# Antibody Fv design against an ArsR/SmtB family metalloregulator

A loop glutamate, close in sequence to a run of basic residues, marks this site on a bacterial ArsR/SmtB family transcription factor. The binder was an antibody Fv, with residues identified as heavy or light and numbered sequentially along each chain. Nothing here was measured: all structures and outcomes were computed.

Target sequence: MQNEAALFKVLSDQTRLRMAVLLASHGETCVCRLAEALDEPDYKVSRHLGIMRSSGMVEARREGTWMYYKLVEPRHRLEECLQGCFRDCLAKHKTIKADMNRLEKATCAK

Starting Fv: VH: EVQLVESGGGLVQPGGSLRLSCAASGFTFSSYGIHWVRQAPGKGLEWVARILTGDGYTRYADSVKGRFTISADTSKNTAYLQMNSLRAEDTAVYYCSRYGRGRGNYFAVWGQGTLVTVSS VL: DIQMTQSPSSLSASVGDRVTITCRASQDIGYNLAWYQQKPGKAPKLLIYSATSLQSGVPSRFSGSRSGTDFTLTISSLQPEDFATYYCQQSYSFPPTFGQGTKVEIK

Predicted structure:
Amino acid sequence: MQNEAALFKVLSDQTRLRMAVLLASHGETCVCRLAEALDEPDYKVSRHLGIMRSSGMVEARREGTWMYYKLVEPRHRLEECLQGCFRDCLAKHKTIKADMNRLEKATCAK
Amino acid sequence: EVQLVESGGGLVQPGGSLRLSCAASGFTFSSYGIHWVRQAPGKGLEWVARILTGDGYTRYADSVKGRFTISADTSKNTAYLQMNSLRAEDTAVYYCSRYGRGRGNYFAVWGQGTLVTVSS
Amino acid sequence: DIQMTQSPSSLSASVGDRVTITCRASQDIGYNLAWYQQKPGKAPKLLIYSATSLQSGVPSRFSGSRSGTDFTLTISSLQPEDFATYYCQQSYSFPPTFGQGTKVEIK
């Protein structure tokens, strides 16, 4: 159960949970857009994404100067069920709706 | 060079059986779900089945549950669709497909399709 | 299951026309929508993912938009190679479901 417990430990942080829901709902997203969505500094978002990456929950892709992150495609039933819950149970939460609205409007003018 | 190649289609009588193959290359097979999507002549696309190659977890459309079995052989990088108790409405081109590397759950990689005809 | 309803079922247009195709979801699906192009005898080809994002290698004349549960595929200036059938697909919840398709024909 150590691997399963590690997934839930990563998700116990509110910022990482919000990002997991955003990535499940929107798909691959750059650090800048995630930071604007969460109303958080890029360095904090990057640190949380690093934790999620180290746990195997997300993967990164570099394109030019931009880093993009996405949820790893489910390989097992638990991963599929969790990602489904992000979309079915959490996407309508007031916090997530606000995050998604900011994500949609993000300009990444830095 | 990501590729999916279907084979095994043909003509079969109602009540018969057929096994389709989907040979994969150019990607880490165990990292992806493999899907079957079918298209009846002149009709739209219908999702049929999926296997998660990591743990073998399967899902089926209600229209094929109990008749079709999806499986995978990771040593051969190949997925299979065993179709039993075939009916005329199963006549279609059968595509195997995989979600894309990137954003969301969308079918970015498709095979060429294999035709299954169920006719007396 | 989430139903995807496309309109129109078919349309005729001339090269250079602006073409729009609409897809409506039976419930809120966020941005979890893809658009596909299919030519006769060929497999579908992914055009748009996440409702608005252009797949690599797809010409910029294609674009997608969302308003609530209504999704639109737009071709800003129709080209001869764009005559095909177009499908939407929701990726919000399992099972994935497709619209019935929109055939774009030469006027």

At the start, that glutamate, target Glu73, lay against heavy Tyr32 and Tyr99 and hydrogen-bonded to the heavy Gly33 backbone. Heavy CDR-H2 covered target Arg75, His76, Arg77 and Glu80, while the light chain met target Ser25, His26, Arg87 and Glu104. Each round tested one swap against the baseline, the best design up to that point.

Round 1. Heavy S31A removed the hydroxyl from a CDR-H1 serine that grazed target Glu73 and Arg75. Predicted binding was essentially unchanged, and the baseline stayed. The alanine still brushed Arg75, so the hydroxyl probably contributed little.

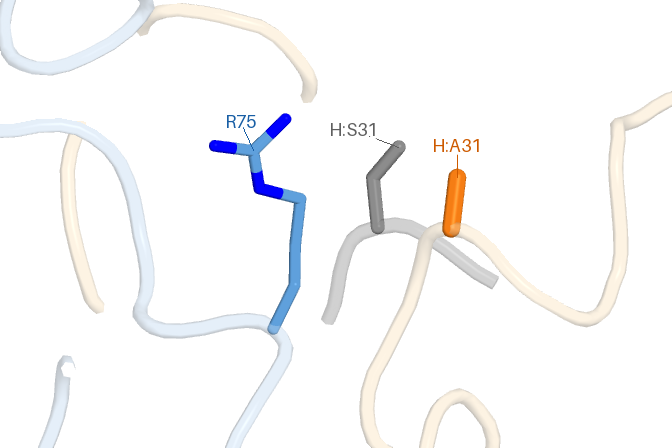
Heavy S31A beside target Arg75, with the old side chain in gray, the new one in orange and target residues in blue. The close-ups each come from a single predicted structure, whose polar contacts are dashed; the text follows the consensus of the predictions, so the two can differ.

Round 2. Light S50R replaced a CDR-L2 serine that hydrogen-bonded to the backbone of target His26. Predicted affinity decreased, and the serine was kept. The arginine formed a salt bridge with target Glu28, but it gave up the backbone bond and came close to target Arg61. Extra bulk and like-charge repulsion may have outweighed the new pairing.

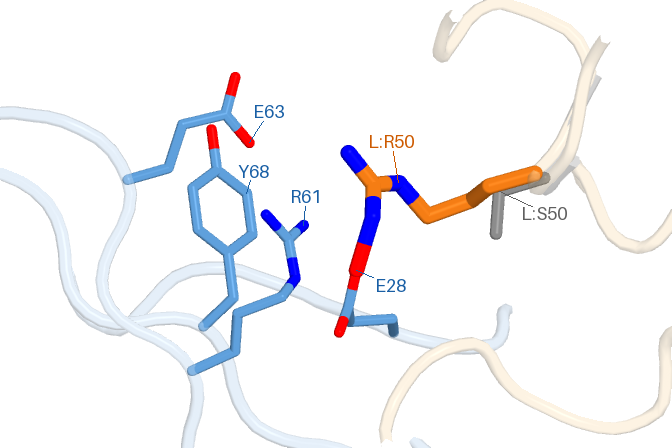
Light S50R with target Glu28, Arg61, Glu63 and Tyr68, the old binder superimposed on the new pose.

Round 3. Light N32D put an acid in place of a CDR-L1 asparagine hydrogen-bonded to the backbone of target Ser25. The modelled interface deteriorated sharply, and the swap was dropped. No reliable pose emerged. Aspartate has a similar shape but lacks the amide hydrogens, which a backbone carbonyl would need as a partner.

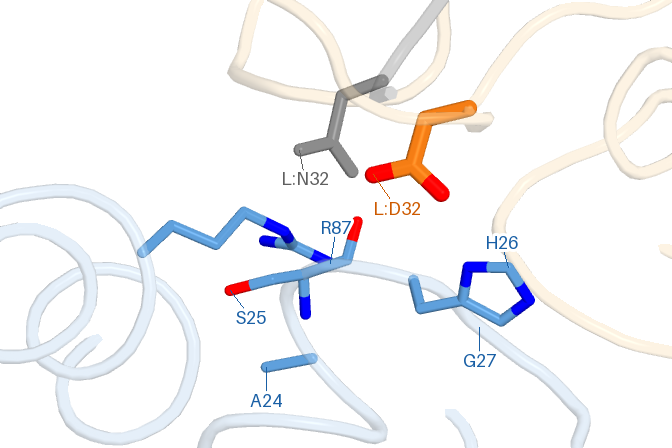
Light N32D among target Ala24, Ser25, His26, Gly27 and Arg87.

Round 4. Heavy R50Y exchanged a CDR-H2 arginine that formed a salt bridge with Glu80, on a target helix. Predicted binding was weaker, so the arginine remained. The tyrosine rested against Glu80 and hydrogen-bonded to it, but heavy Arg59 also lost its salt bridge to that residue. A neutral contact appeared to be a poor substitute for the charge pairing.

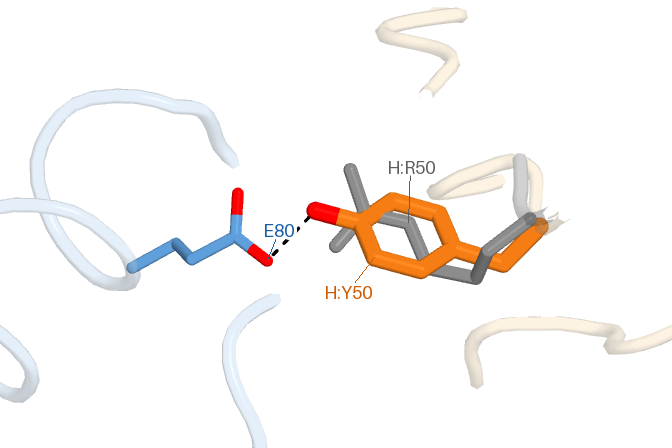
Heavy R50Y facing target Glu80.

Round 5. Heavy N105Q lengthened a CDR-H3 amide that lay just within reach of target Arg87. The modelled interface improved, and this design became the baseline. The glutamine made light contact with target Pro74 and Gln83 instead. Its extra methylene may have allowed a closer fit, although such faint contacts do not fully explain the gain.

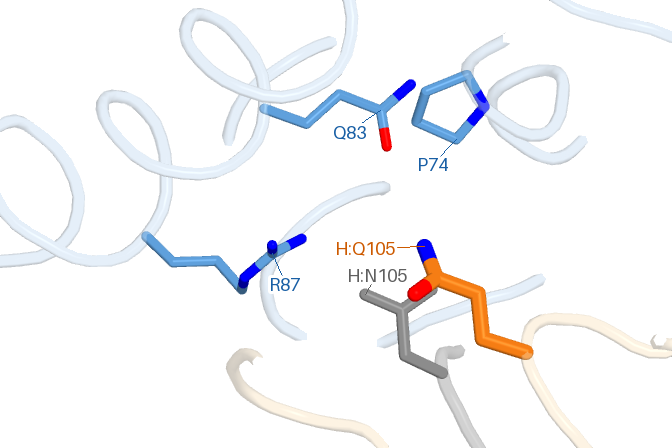
Heavy N105Q near target Pro74, Gln83 and Arg87.

Round 6. Heavy R50S shortened the arginine paired with target Glu80 to a serine. Predicted affinity decreased steeply, and the swap was discarded. The Fv could not be placed with confidence. Serine lacked the charge, as tyrosine had, and was probably also too short to reach the glutamate.

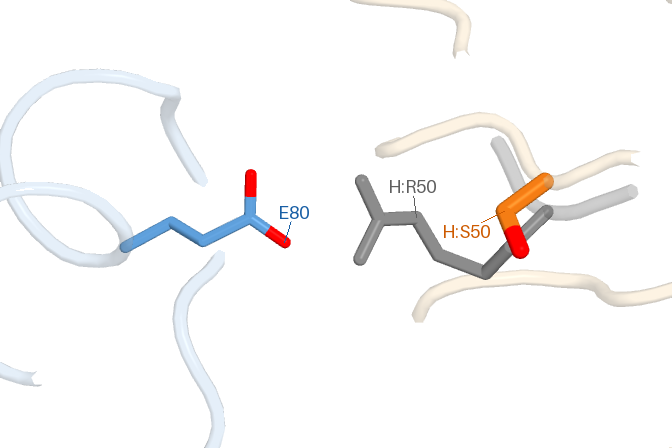
Heavy R50S and target Glu80.

Round 7. Heavy L52I moved the branch point of a CDR-H2 leucine nestled against target Pro74, Arg75 and His76. The modelled interface held about level, and leucine stayed. Isoleucine kept the contacts with Arg75 and His76, suggesting that either hydrophobic shape could cover this loop.

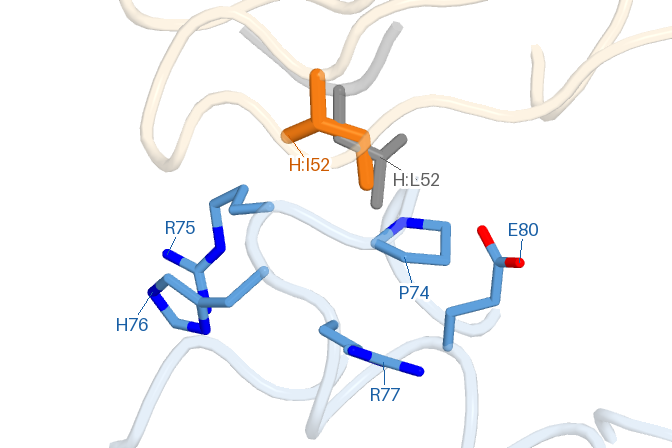
Heavy L52I with target Pro74, Arg75, His76, Arg77 and Glu80.

Round 8. Heavy S30W placed a large aromatic group where a CDR-H1 serine had skimmed target Arg75. Predicted affinity hardly moved, leaving the baseline as it was. The tryptophan found no consistent contact with the target, so its added surface apparently went unused.

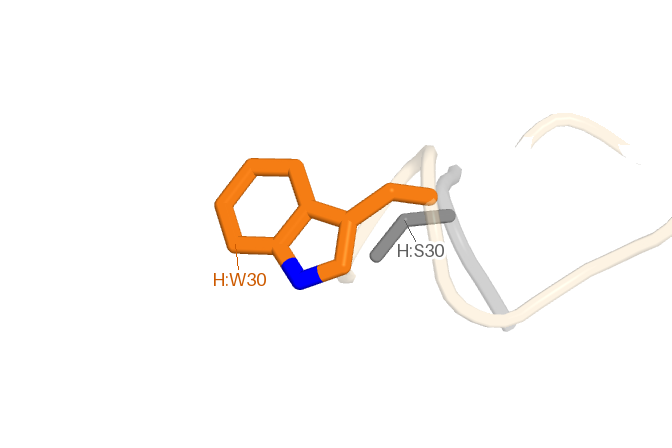
Heavy S30W, with no target residue near enough to be drawn.

Round 9. Heavy L52E introduced a negative charge at the leucine covering target Pro74, Arg75 and His76. Predicted binding was much weaker, and leucine was retained. There was no dependable pose to inspect. Since isoleucine had been tolerated, the position probably needed nonpolar packing, and a carboxylate would have been costly to bury even beside basic residues.

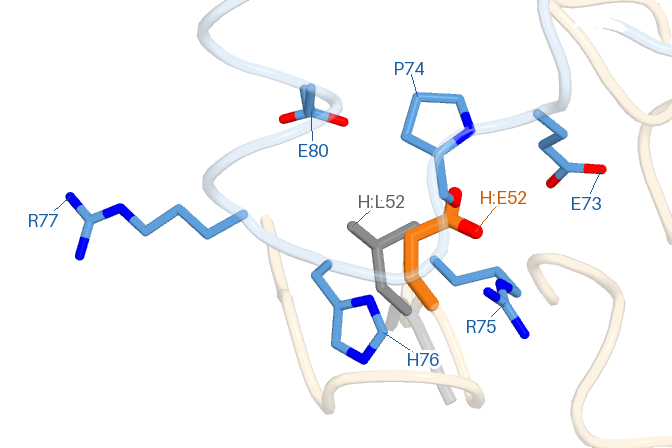
Heavy L52E superimposed on the earlier design's pose, with target Glu73, Pro74, Arg75, His76, Arg77 and Glu80.

Round 10. Heavy G104Q added a side chain to a CDR-H3 glycine in marginal contact with target Lys70. The modelled interface deteriorated, and the glycine was kept. The glutamine did gain a hydrogen bond to target Gln83, so the contacts alone do not account for the loss. The loop may have depended on glycine's small size or backbone freedom.

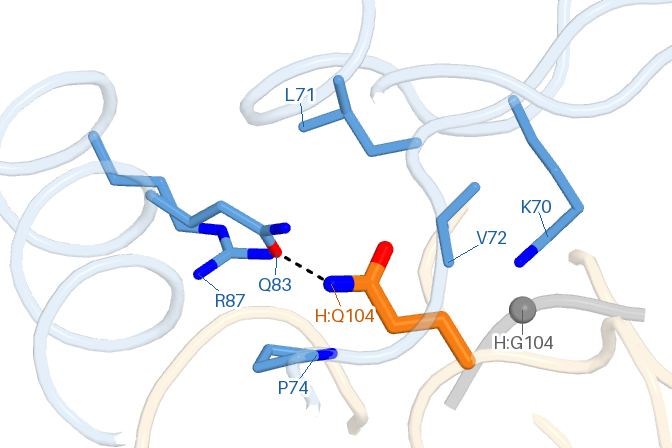
Heavy G104Q with target Lys70, Leu71, Val72, Pro74, Gln83 and Arg87.

Round 11. Heavy G100L replaced a CDR-H3 glycine that had no regular contact with the target. Predicted affinity increased, and the swap joined N105Q in the baseline. The leucine itself only grazed target Glu73, but its neighbors found new partners. Heavy Arg101 formed a salt bridge with target Glu59, and the backbones of heavy Gly102 and Arg103 hydrogen-bonded to Glu73, while heavy Gly33 let go of it. The leucine probably acted indirectly, favoring a loop shape that presented backbone NH groups to the carboxylate.

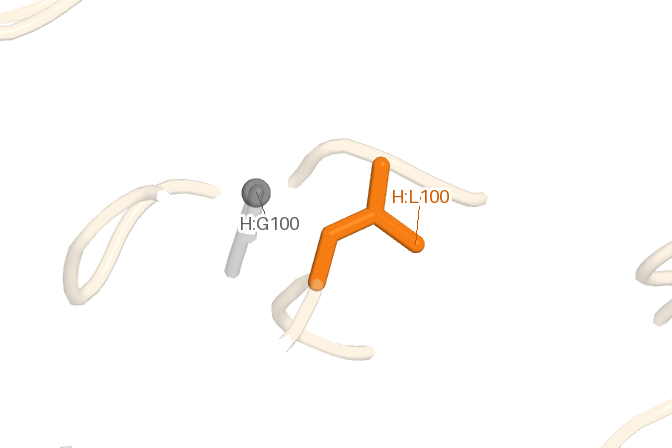
Heavy G100L, shown without target residues because none lies close enough.

Round 12. Light Y49K changed a framework tyrosine that lay against target Arg61 and hydrogen-bonded to it. Predicted binding became far weaker, and the tyrosine stayed. The model gave no trustworthy pose. Lysine removed the aromatic surface and probably set a positive charge against the arginine.

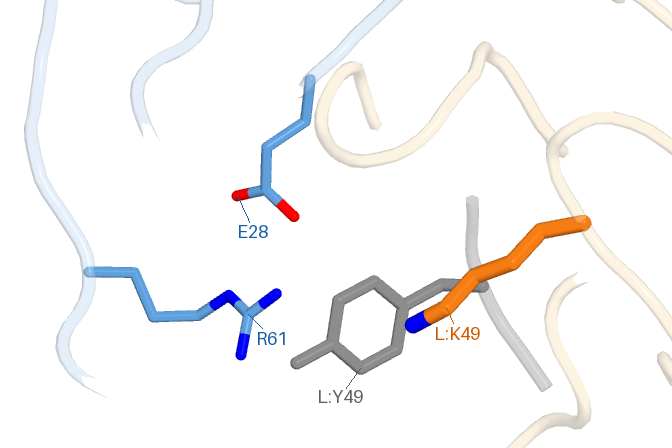
Light Y49K near target Glu28 and Arg61.

Round 13. Heavy G102P put proline at a CDR-H3 glycine whose backbone hydrogen-bonded to target Glu73. The modelled interface deteriorated severely, and the swap was not kept. The proline leaned on target Glu59 and made a backbone hydrogen bond to Lys70, but heavy positions 102 to 104 all lost their backbone bonds to Glu73. Proline has no backbone NH, and its ring probably forced a different loop shape as well.

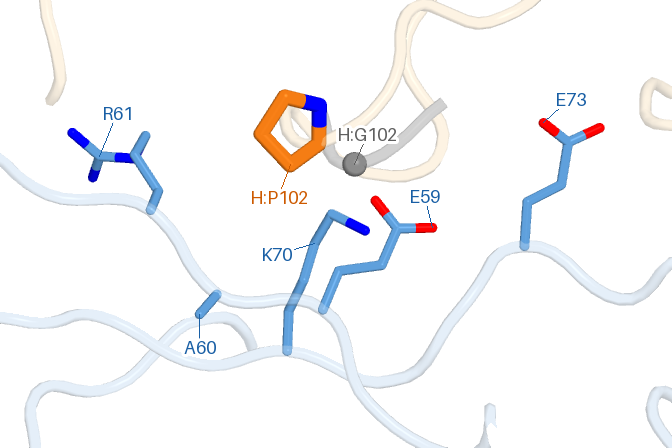
Heavy G102P with target Glu59, Ala60, Arg61, Lys70 and Glu73.

Round 14. Light S50N enlarged the CDR-L2 serine, which in this baseline only brushed target Glu28. A large decrease in predicted affinity followed, so serine remained. The asparagine touched Glu28 just as lightly, yet heavy Gly102 and Arg103 lost their backbone bonds to target Glu73. The local contacts do not explain this. Taken with the arginine variant, it suggested little room for a larger side chain.

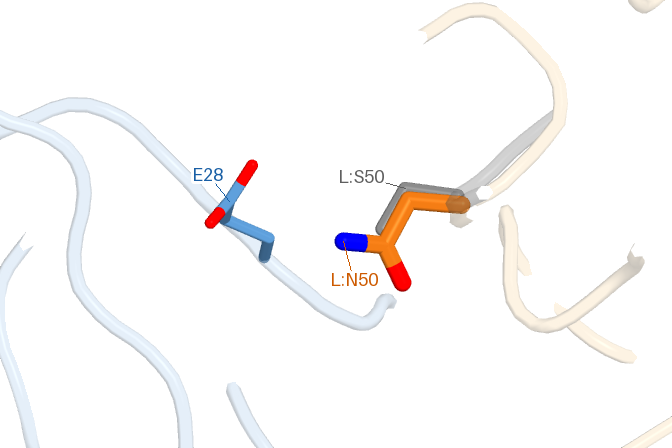
Light S50N beside target Glu28.

Round 15. Heavy G102R gave a long, basic side chain to the glycine bonded through its backbone to target Glu73. Predicted binding was weaker, and the baseline stood. The arginine's backbone bonded to target Lys70, and heavy Gly33 regained Glu73, but heavy positions 102 to 104 released it. Unlike proline, arginine keeps its NH, so the shared loss pointed to a backbone shape best suited to glycine.

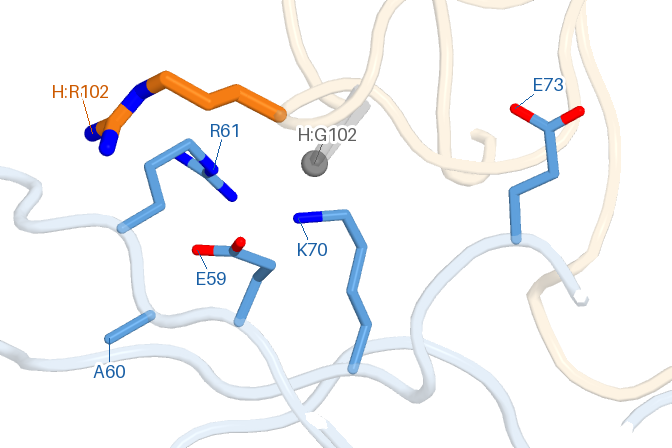
Heavy G102R with target Glu59, Ala60, Arg61, Lys70 and Glu73.

Round 16. Heavy R50N substituted a short, neutral amide for the arginine salt-bridged to target Glu80. The modelled interface deteriorated greatly, and arginine was retained. As with serine, no convincing pose was found. The longer tyrosine had cost less, suggesting that both reach and positive charge mattered.

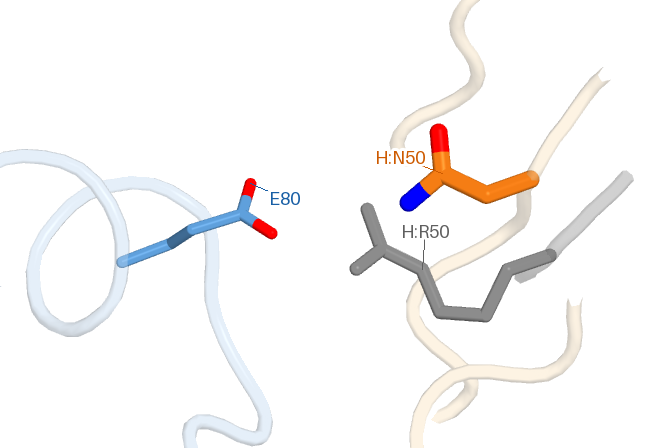
Heavy R50N opposite target Glu80.

The best design overall carried heavy N105Q and G100L. Its predicted binding was much stronger than that of the starting Fv, although the modelled interface was only moderately confident.

Final Fv: VH: EVQLVESGGGLVQPGGSLRLSCAASGFTFSSYGIHWVRQAPGKGLEWVARILTGDGYTRYADSVKGRFTISADTSKNTAYLQMNSLRAEDTAVYYCSRYLRGRGQYFAVWGQGTLVTVSS VL: DIQMTQSPSSLSASVGDRVTITCRASQDIGYNLAWYQQKPGKAPKLLIYSATSLQSGVPSRFSGSRSGTDFTLTISSLQPEDFATYYCQQSYSFPPTFGQGTKVEIK

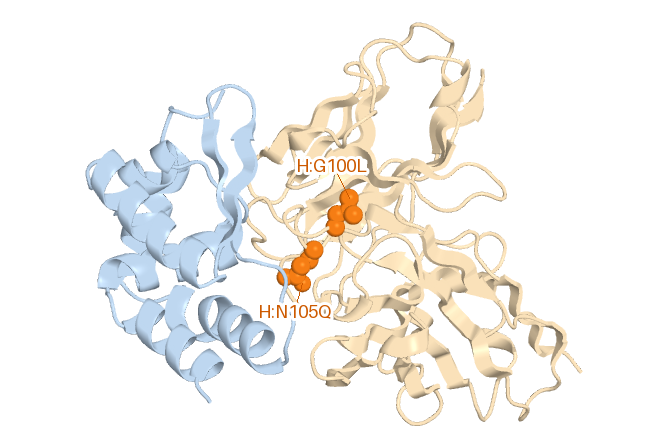
The whole final complex, with the target in pale blue, the Fv in pale orange and side chains that differ from the start as orange spheres.

The predictions favored a CDR-H3 that held target Glu73 through the backbone of heavy Gly102, Arg103 and Gly104. This went with glycine at heavy 102 and 104, leucine at 100 and glutamine at 105, which in the final model packed against target Glu73 and Pro74. Target Glu80 called for a long, positive side chain at heavy 50, alongside heavy Arg59, and target Arg75 and His76 suited leucine or isoleucine at heavy 52. On the light chain, the models preferred a neutral amide at 32 for the target Ser25 backbone, tyrosine at 49 against target Arg61, and a small serine at 50.

The predictions disfavored acids at light 32 and heavy 52, neutral replacements for heavy Arg50, positive charge close to target Arg61, and side chains at heavy 102 or 104. The swaps at heavy 30 and 31 made little difference, and a new salt bridge or hydrogen bond was not enough by itself to increase predicted affinity.